Interviewer: What is the target, and where does the binder sit on it?

Designer: It is an allene oxide cyclase barrel-like domain-containing protein from Actinomycetes, possibly just one domain of it. The binder, a 112-residue nanobody, sits across several strands and their neighboring loops. Every structure and binding effect discussed here is a computational prediction, not a measurement.

Interviewer: The target sequence is MAEDKVMKFVAKPINREVFKNGSSETNIGDRSLFTHALFRDGEEVGFDGGACTVVRIEDDGRYYILCNVSMMLPEGTIAFQTFVEEVFPPPPFYAAITGGTGEYRGISGEMHIDPASPDTHYYTLYLD

The starting nanobody sequence is EVQLVESGGGLVQAGGSLRLSCVASGIIIYGDIMAWYRQPPGNERDWVATISGRRTRYADSVKGRFTVSRDNAKNTLYLQMNSLEPEDTATYYCWDDERFIWGQGTLVTVSS

Numbering runs sequentially along each chain, without an antibody scheme. Taking this nanobody as the reference, estimate whether I33->V improves, impairs, or maintains binding.

Designer: It likely maintains it. Binder I33, in CDR1, rests against target F88. Valine is a carbon shorter but keeps that hydrophobic contact. A tie leaves the reference unchanged, so isoleucine stays.

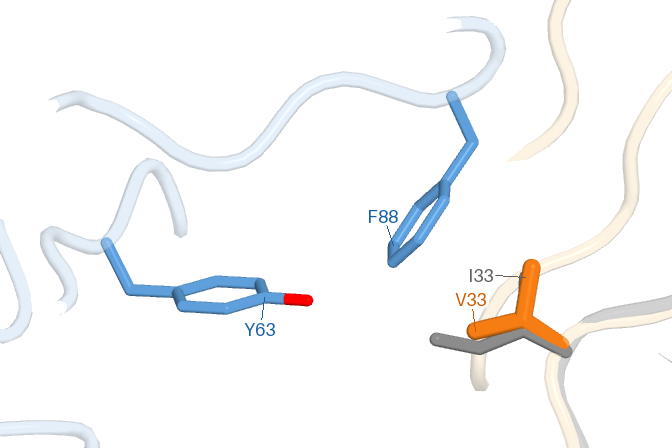
I33->V near target Y63 and F88, with the old side chain gray, the new one orange and target residues blue. In every panel, a dashed line is a polar contact in that particular model; the text goes by what most predictions agree on, which may be fewer bonds.

Interviewer: Does Y30->F leave binding intact?

Designer: Yes, it is predicted to be essentially untouched. Either ring at this CDR1 position lies against target S24, so the hydroxyl seems dispensable. Elsewhere, binder T50 loses its hydrogen bond to the target's F88 backbone, without evident cost.

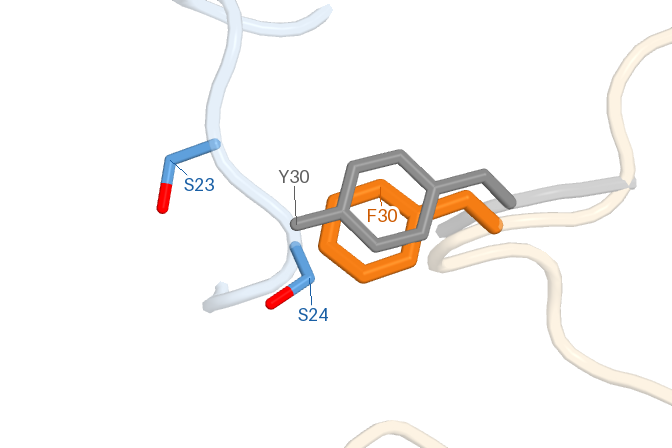
Y30->F beside target S23 and S24.

Interviewer: Were the binder to carry F100->S, how would it fare against the target?

Designer: Likely on par with the reference. In CDR3, F100 covers target P13, N15 and R16, whereas little serine only grazes R16. The contacts don't explain why giving up that coverage costs so little.

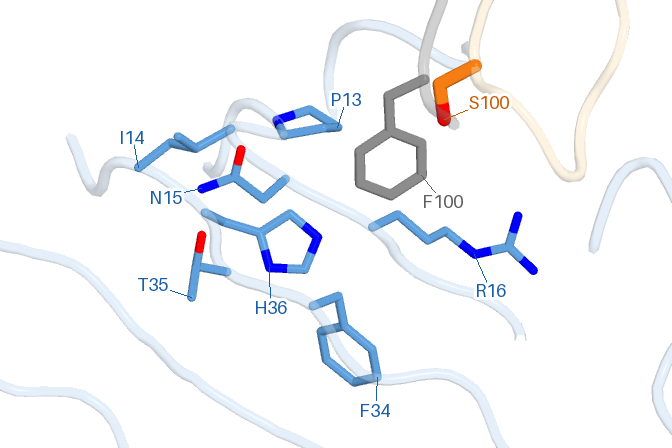
F100->S with target P13, N15, R16 and their neighbors.

Interviewer: Is R57->M expected to increase affinity?

Designer: No, no change is expected. This CDR2 arginine leans on target V87 and hydrogen-bonds to the backbone of F88. Methionine gives up both, and binder T50's hydrogen bond goes too. It does settle against F88, which may compensate.

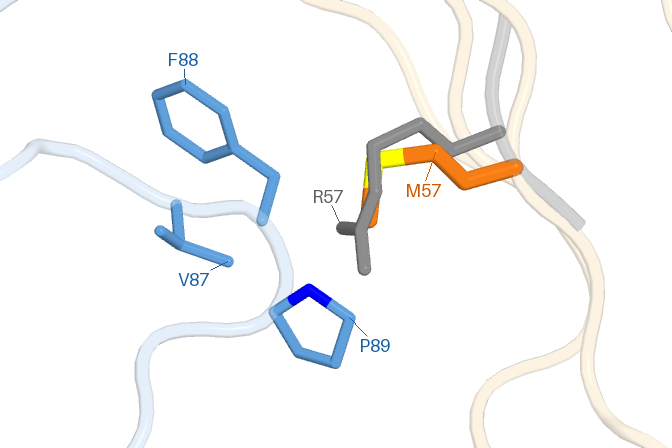
R57->M next to target V87, F88 and P89.

Interviewer: Estimate what G31->A does to binding.

Designer: It likely maintains it. The backbone of G31, in CDR1, hydrogen-bonds to target K20. Alanine loses that bond and merely brushes target E25, while binder Y30 leaves target S24. Those contacts appear to contribute little.

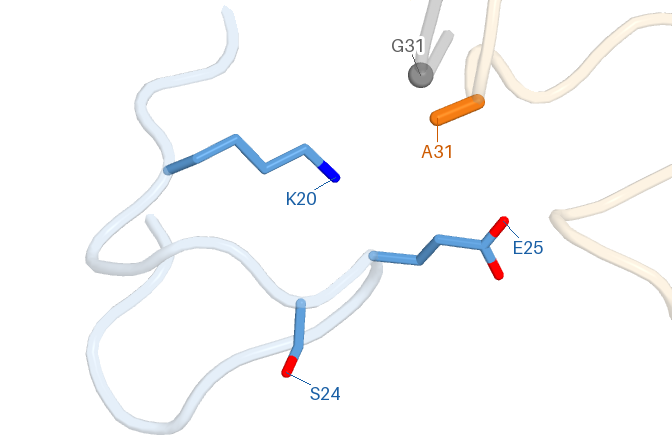
G31->A with target K20, S24 and E25.

Interviewer: Does binding survive D97->N?

Designer: Yes, essentially unchanged in the prediction. D97, in CDR3, makes a salt bridge and a backbone hydrogen bond with target R16, and touches F88. Neutral asparagine keeps only the F88 contact, and binder E98's salt bridge to target K20 also disappears. Exposed charge pairs often gain little over contact with water, which may apply here.

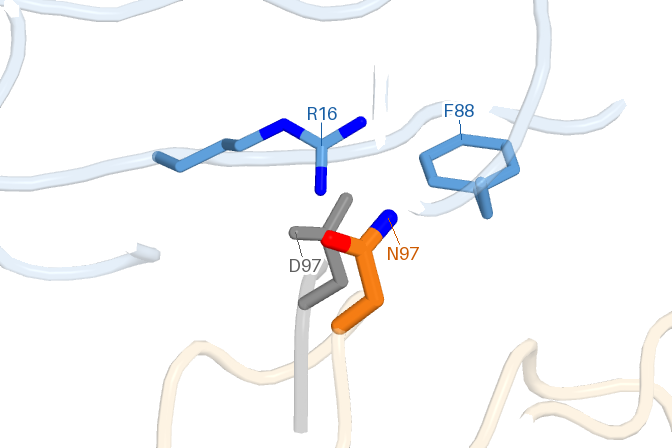
D97->N alongside target R16 and F88.

Interviewer: How would a variant with R99->H fare?

Designer: Likely better than the reference, so it takes over that role. R99, in CDR3, only skims target R16, and histidine has no steady target contact. The gains are elsewhere: binder A35, Y37 and W95 all come into contact with target F88. Removing a positive charge near R16 may let the binder settle more closely, though that is an inference.

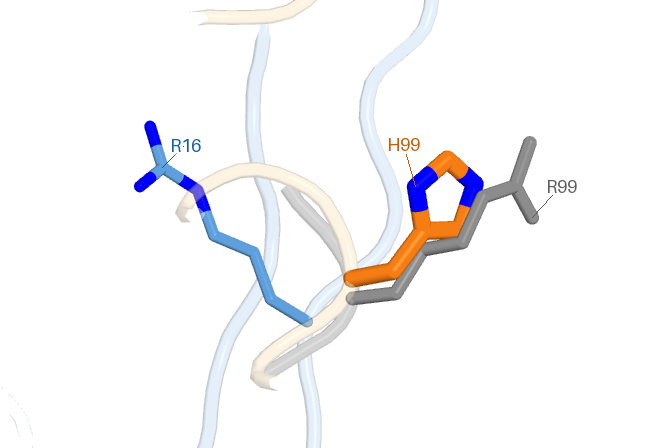
R99->H near target R16.

Interviewer: With H99 in place, is I33->L expected to increase affinity?

Designer: No, a decrease is expected. Leucine still meets target F88, but binder R57 loses target V87, and binder F100 loses target N15 and R16. Isoleucine and valine both branch right next to the backbone, while leucine branches farther out. That shape may nudge the binder out of position.

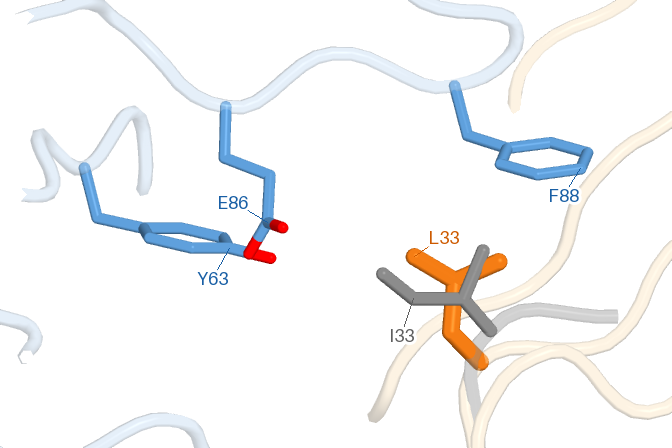
I33->L with target Y63, E86 and F88.

Interviewer: Estimate whether D97->Q improves, impairs, or maintains binding.

Designer: It likely maintains it. Like asparagine, glutamine keeps target F88 and drops the bonds to R16. Binder E98 switches its salt bridge from target K20 to R16, and binder I33 reaches target E86. Both amides are tolerated, so position 97 seems not to need a charge.

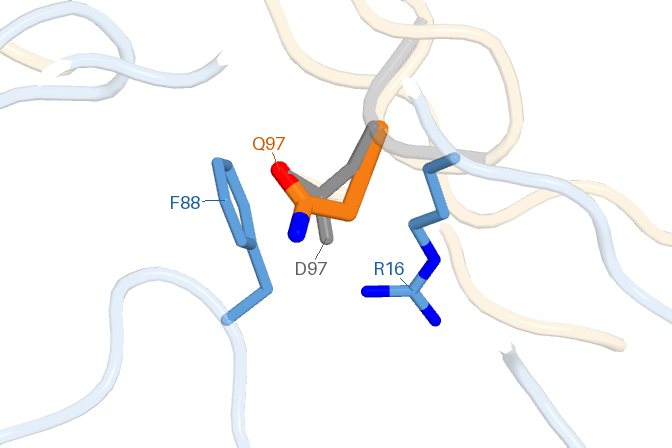
D97->Q beside target R16 and F88.

Interviewer: Does W95->K leave binding intact?

Designer: No, it is predicted to impair binding severely. W95, in CDR3, lies against target F88 and P118. With lysine, the binder can't be placed on the target with any confidence, so there are no new contacts to describe. A charge between those nonpolar rings would presumably be costly to bury.

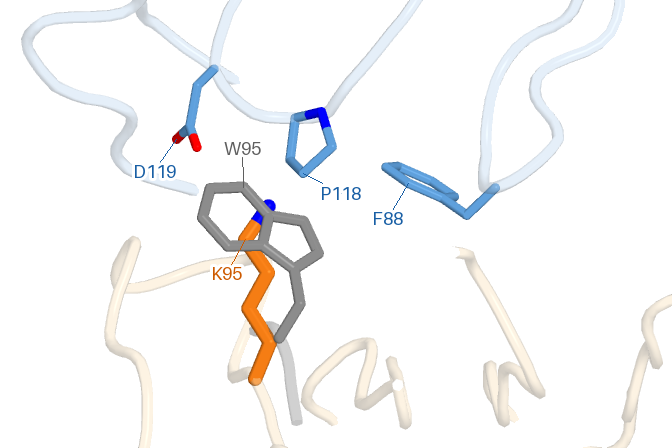
W95->K with target F88, P118 and D119.

Interviewer: Were the binder to carry R57->M now, alongside H99, how would it fare?

Designer: Likely worse than the reference. Arginine's contact with target V87 and its bond to the F88 backbone go again, but this time methionine hardly reaches F88. Binder A35 and Y37 also lose F88, and T50 loses its hydrogen bond. The earlier tie may not carry over because the H99 design has more contact around F88 to lose.

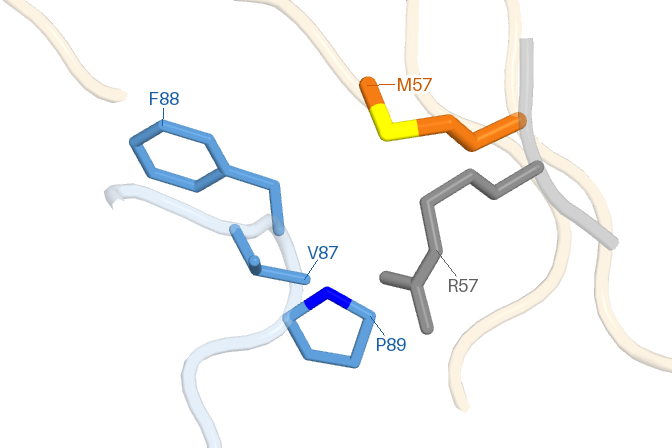
R57->M near target V87, F88 and P89.

Interviewer: Is S52->M expected to increase affinity?

Designer: Yes, an increase is expected. Serine at this CDR2 position scarcely reaches target Y63. Methionine lies against Y63, E86 and V87, and binder I33 gains contact with E86. A long, flexible, nonpolar side chain plausibly fills space that serine leaves empty. The reference now carries R99->H/S52->M.

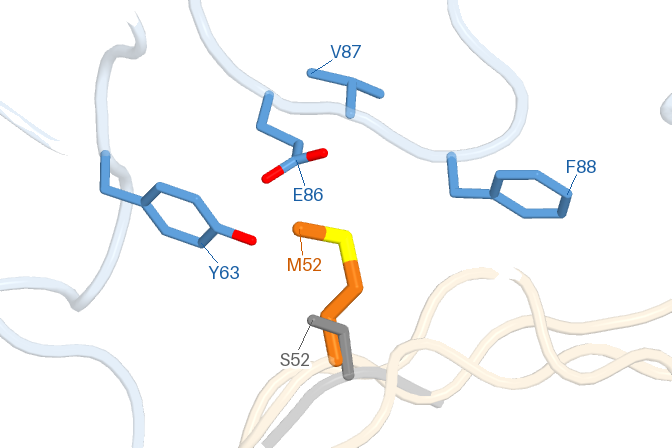
S52->M with target Y63, E86, V87 and F88.

Interviewer: Estimate the effect of W95->L on binding.

Designer: It likely maintains it. Leucine keeps tryptophan's contacts with target F88 and P118. Binder F100 trades target N15 and R16 for P118 and D119, and binder M52 loses target V87. Set beside the lysine variant, this suggests that position 95 needs hydrophobic character more than an aromatic ring. Tryptophan stays.

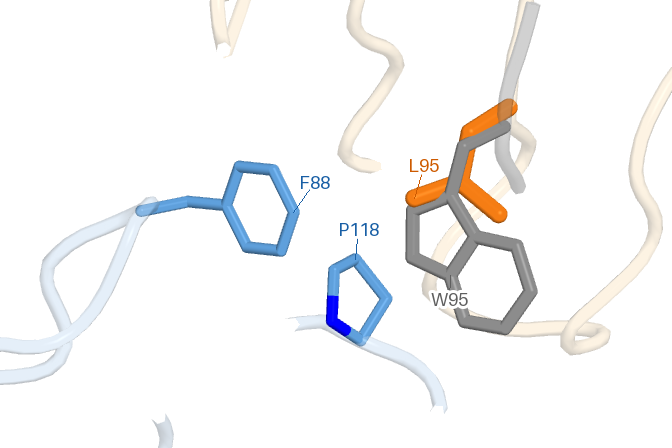
W95->L beside target F88 and P118.

Interviewer: Does F100->Y leave binding intact?

Designer: Yes, it is modelled as essentially untouched. Tyrosine keeps target P13, N15 and R16 but not F34, which phenylalanine touches in this reference. A salt bridge between binder R55 and target E85 is lost too. Since serine also tied earlier, position 100 looks permissive.

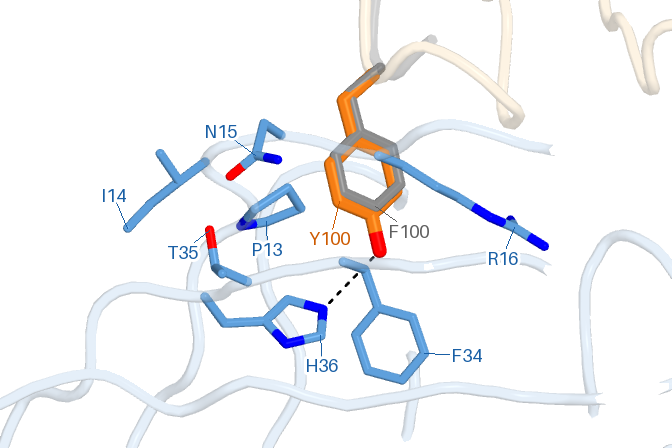
F100->Y with target P13, N15, R16, F34 and their neighbors.

Interviewer: How would the binder fare with E98->N?

Designer: Likely better than the reference. In CDR3, E98 touches target V18 and forms a salt bridge with K20. Asparagine keeps V18, gives up the bridge and adds nothing, so the contacts don't explain the gain. The replacement changes both length and charge, and either could matter. The reference becomes R99->H/S52->M/E98->N.

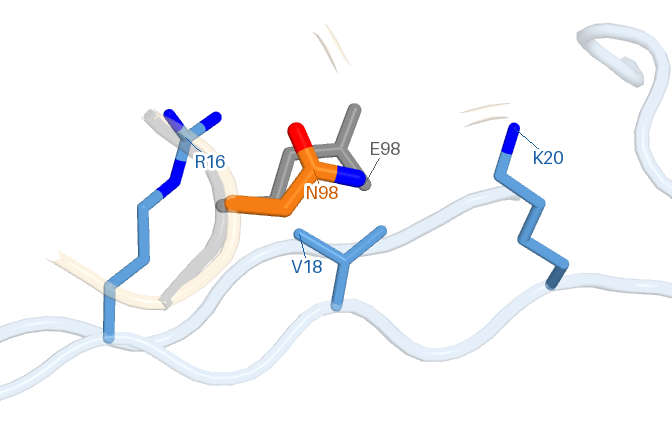
E98->N near target R16, V18 and K20.

Interviewer: On this reference, is Y30->F expected to increase affinity?

Designer: No, no change is expected. Y30 now has no stable contact with the target, and phenylalanine regains S24. The tie again suggests that this contact matters little.

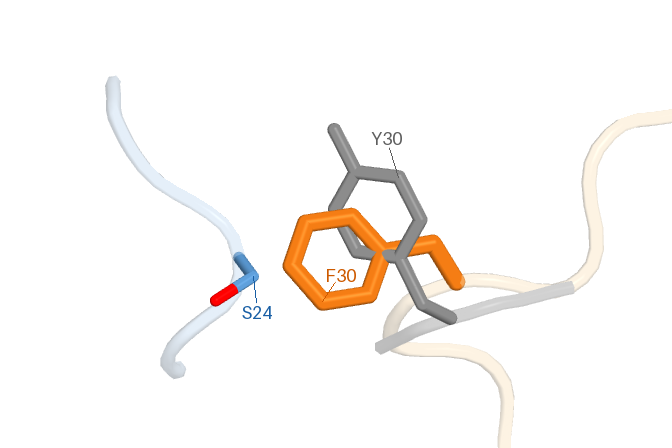
Y30->F next to target S24.

Interviewer: Estimate whether T50->I improves, impairs, or maintains binding.

Designer: It likely impairs it. T50, in CDR2, both touches target F88 and hydrogen-bonds to its backbone. Isoleucine contacts F88 and P89 but has no hydroxyl, which may leave that backbone without its polar partner. Some earlier variants lose this bond and still tie, so isoleucine's extra bulk may also contribute.

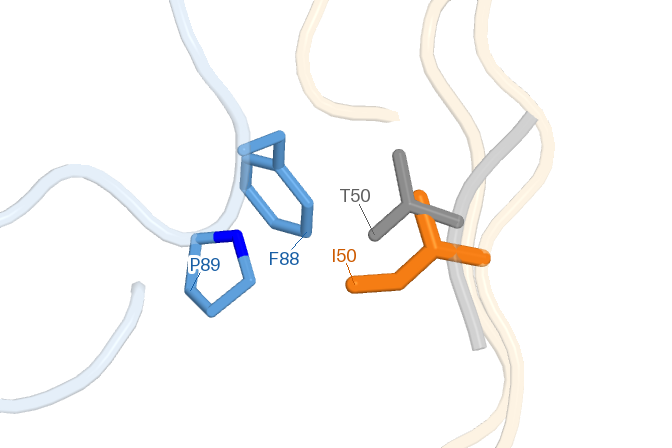
T50->I with target F88 and P89.

Interviewer: Does N98->D leave binding intact?

Designer: Yes, the prediction is essentially the same, and asparagine stays. Both residues touch target V18, and aspartate forms no salt bridge with K20. Restoring the negative charge has no evident cost, so asparagine's advantage over glutamate more plausibly comes from its shorter length.

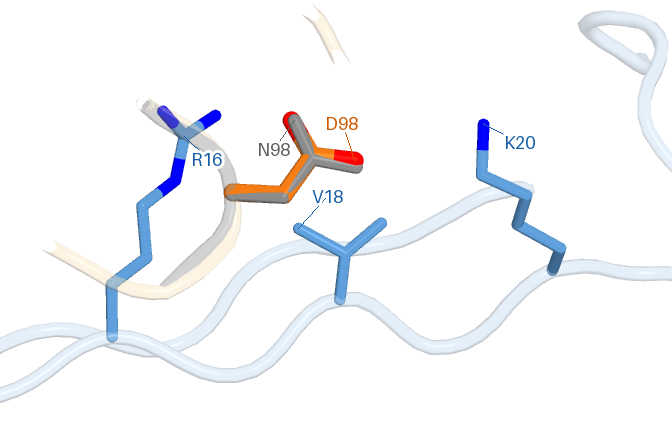
N98->D beside target R16, V18 and K20.

Interviewer: Which design comes out best overall?

Designer: The one carrying S52->M/E98->N/R99->H. It is predicted to bind far better than the starting nanobody, and its interface is modelled with confidence.

Its sequence is EVQLVESGGGLVQAGGSLRLSCVASGIIIYGDIMAWYRQPPGNERDWVATIMGRRTRYADSVKGRFTVSRDNAKNTLYLQMNSLEPEDTATYYCWDDNHFIWGQGTLVTVSS

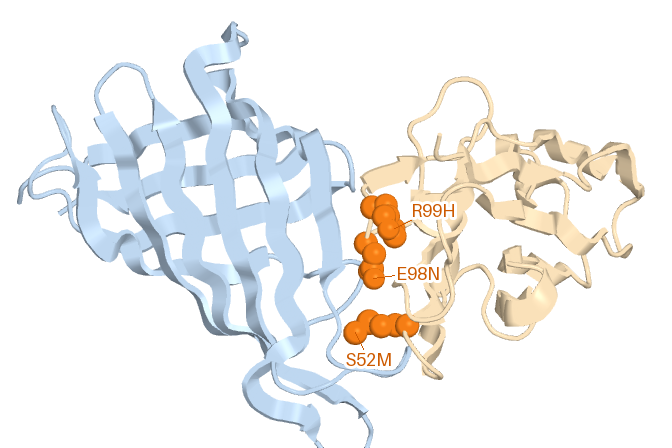
The whole final complex, with the target pale blue, the binder pale orange and the side chains that differ from the start as orange spheres.

Interviewer: What does this target want from a binder?

Designer: The predictions favor a close, largely hydrophobic fit around target F88, which binder I33, A35, Y37, T50, W95 and D97 all touch. Binder Y37, W95 and W102 cover target P118, with W102 also hydrogen-bonding to D119, and binder W47 meets target P89. Of these, positions 35, 37, 47 and 102 are untested, so their roles rest on contacts alone.

On the binder, the predictions favor a sizable hydrophobic residue at 95, isoleucine or valine at 33, and methionine at 52 to reach target Y63, E86 and V87. They favor keeping T50 and R57 as hydrogen-bond partners for the F88 backbone. A short asparagine or aspartate suits 98, beside target V18, and histidine is preferred to arginine at 99, apparently indirectly. Positions 30, 31, 97 and 100 tolerate the replacements tried, and the salt bridges to target R16 and K20 look dispensable.

The predictions argue most strongly against lysine at 95. They also disfavor leucine at 33, isoleucine at 50 and, once H99 is present, methionine at 57.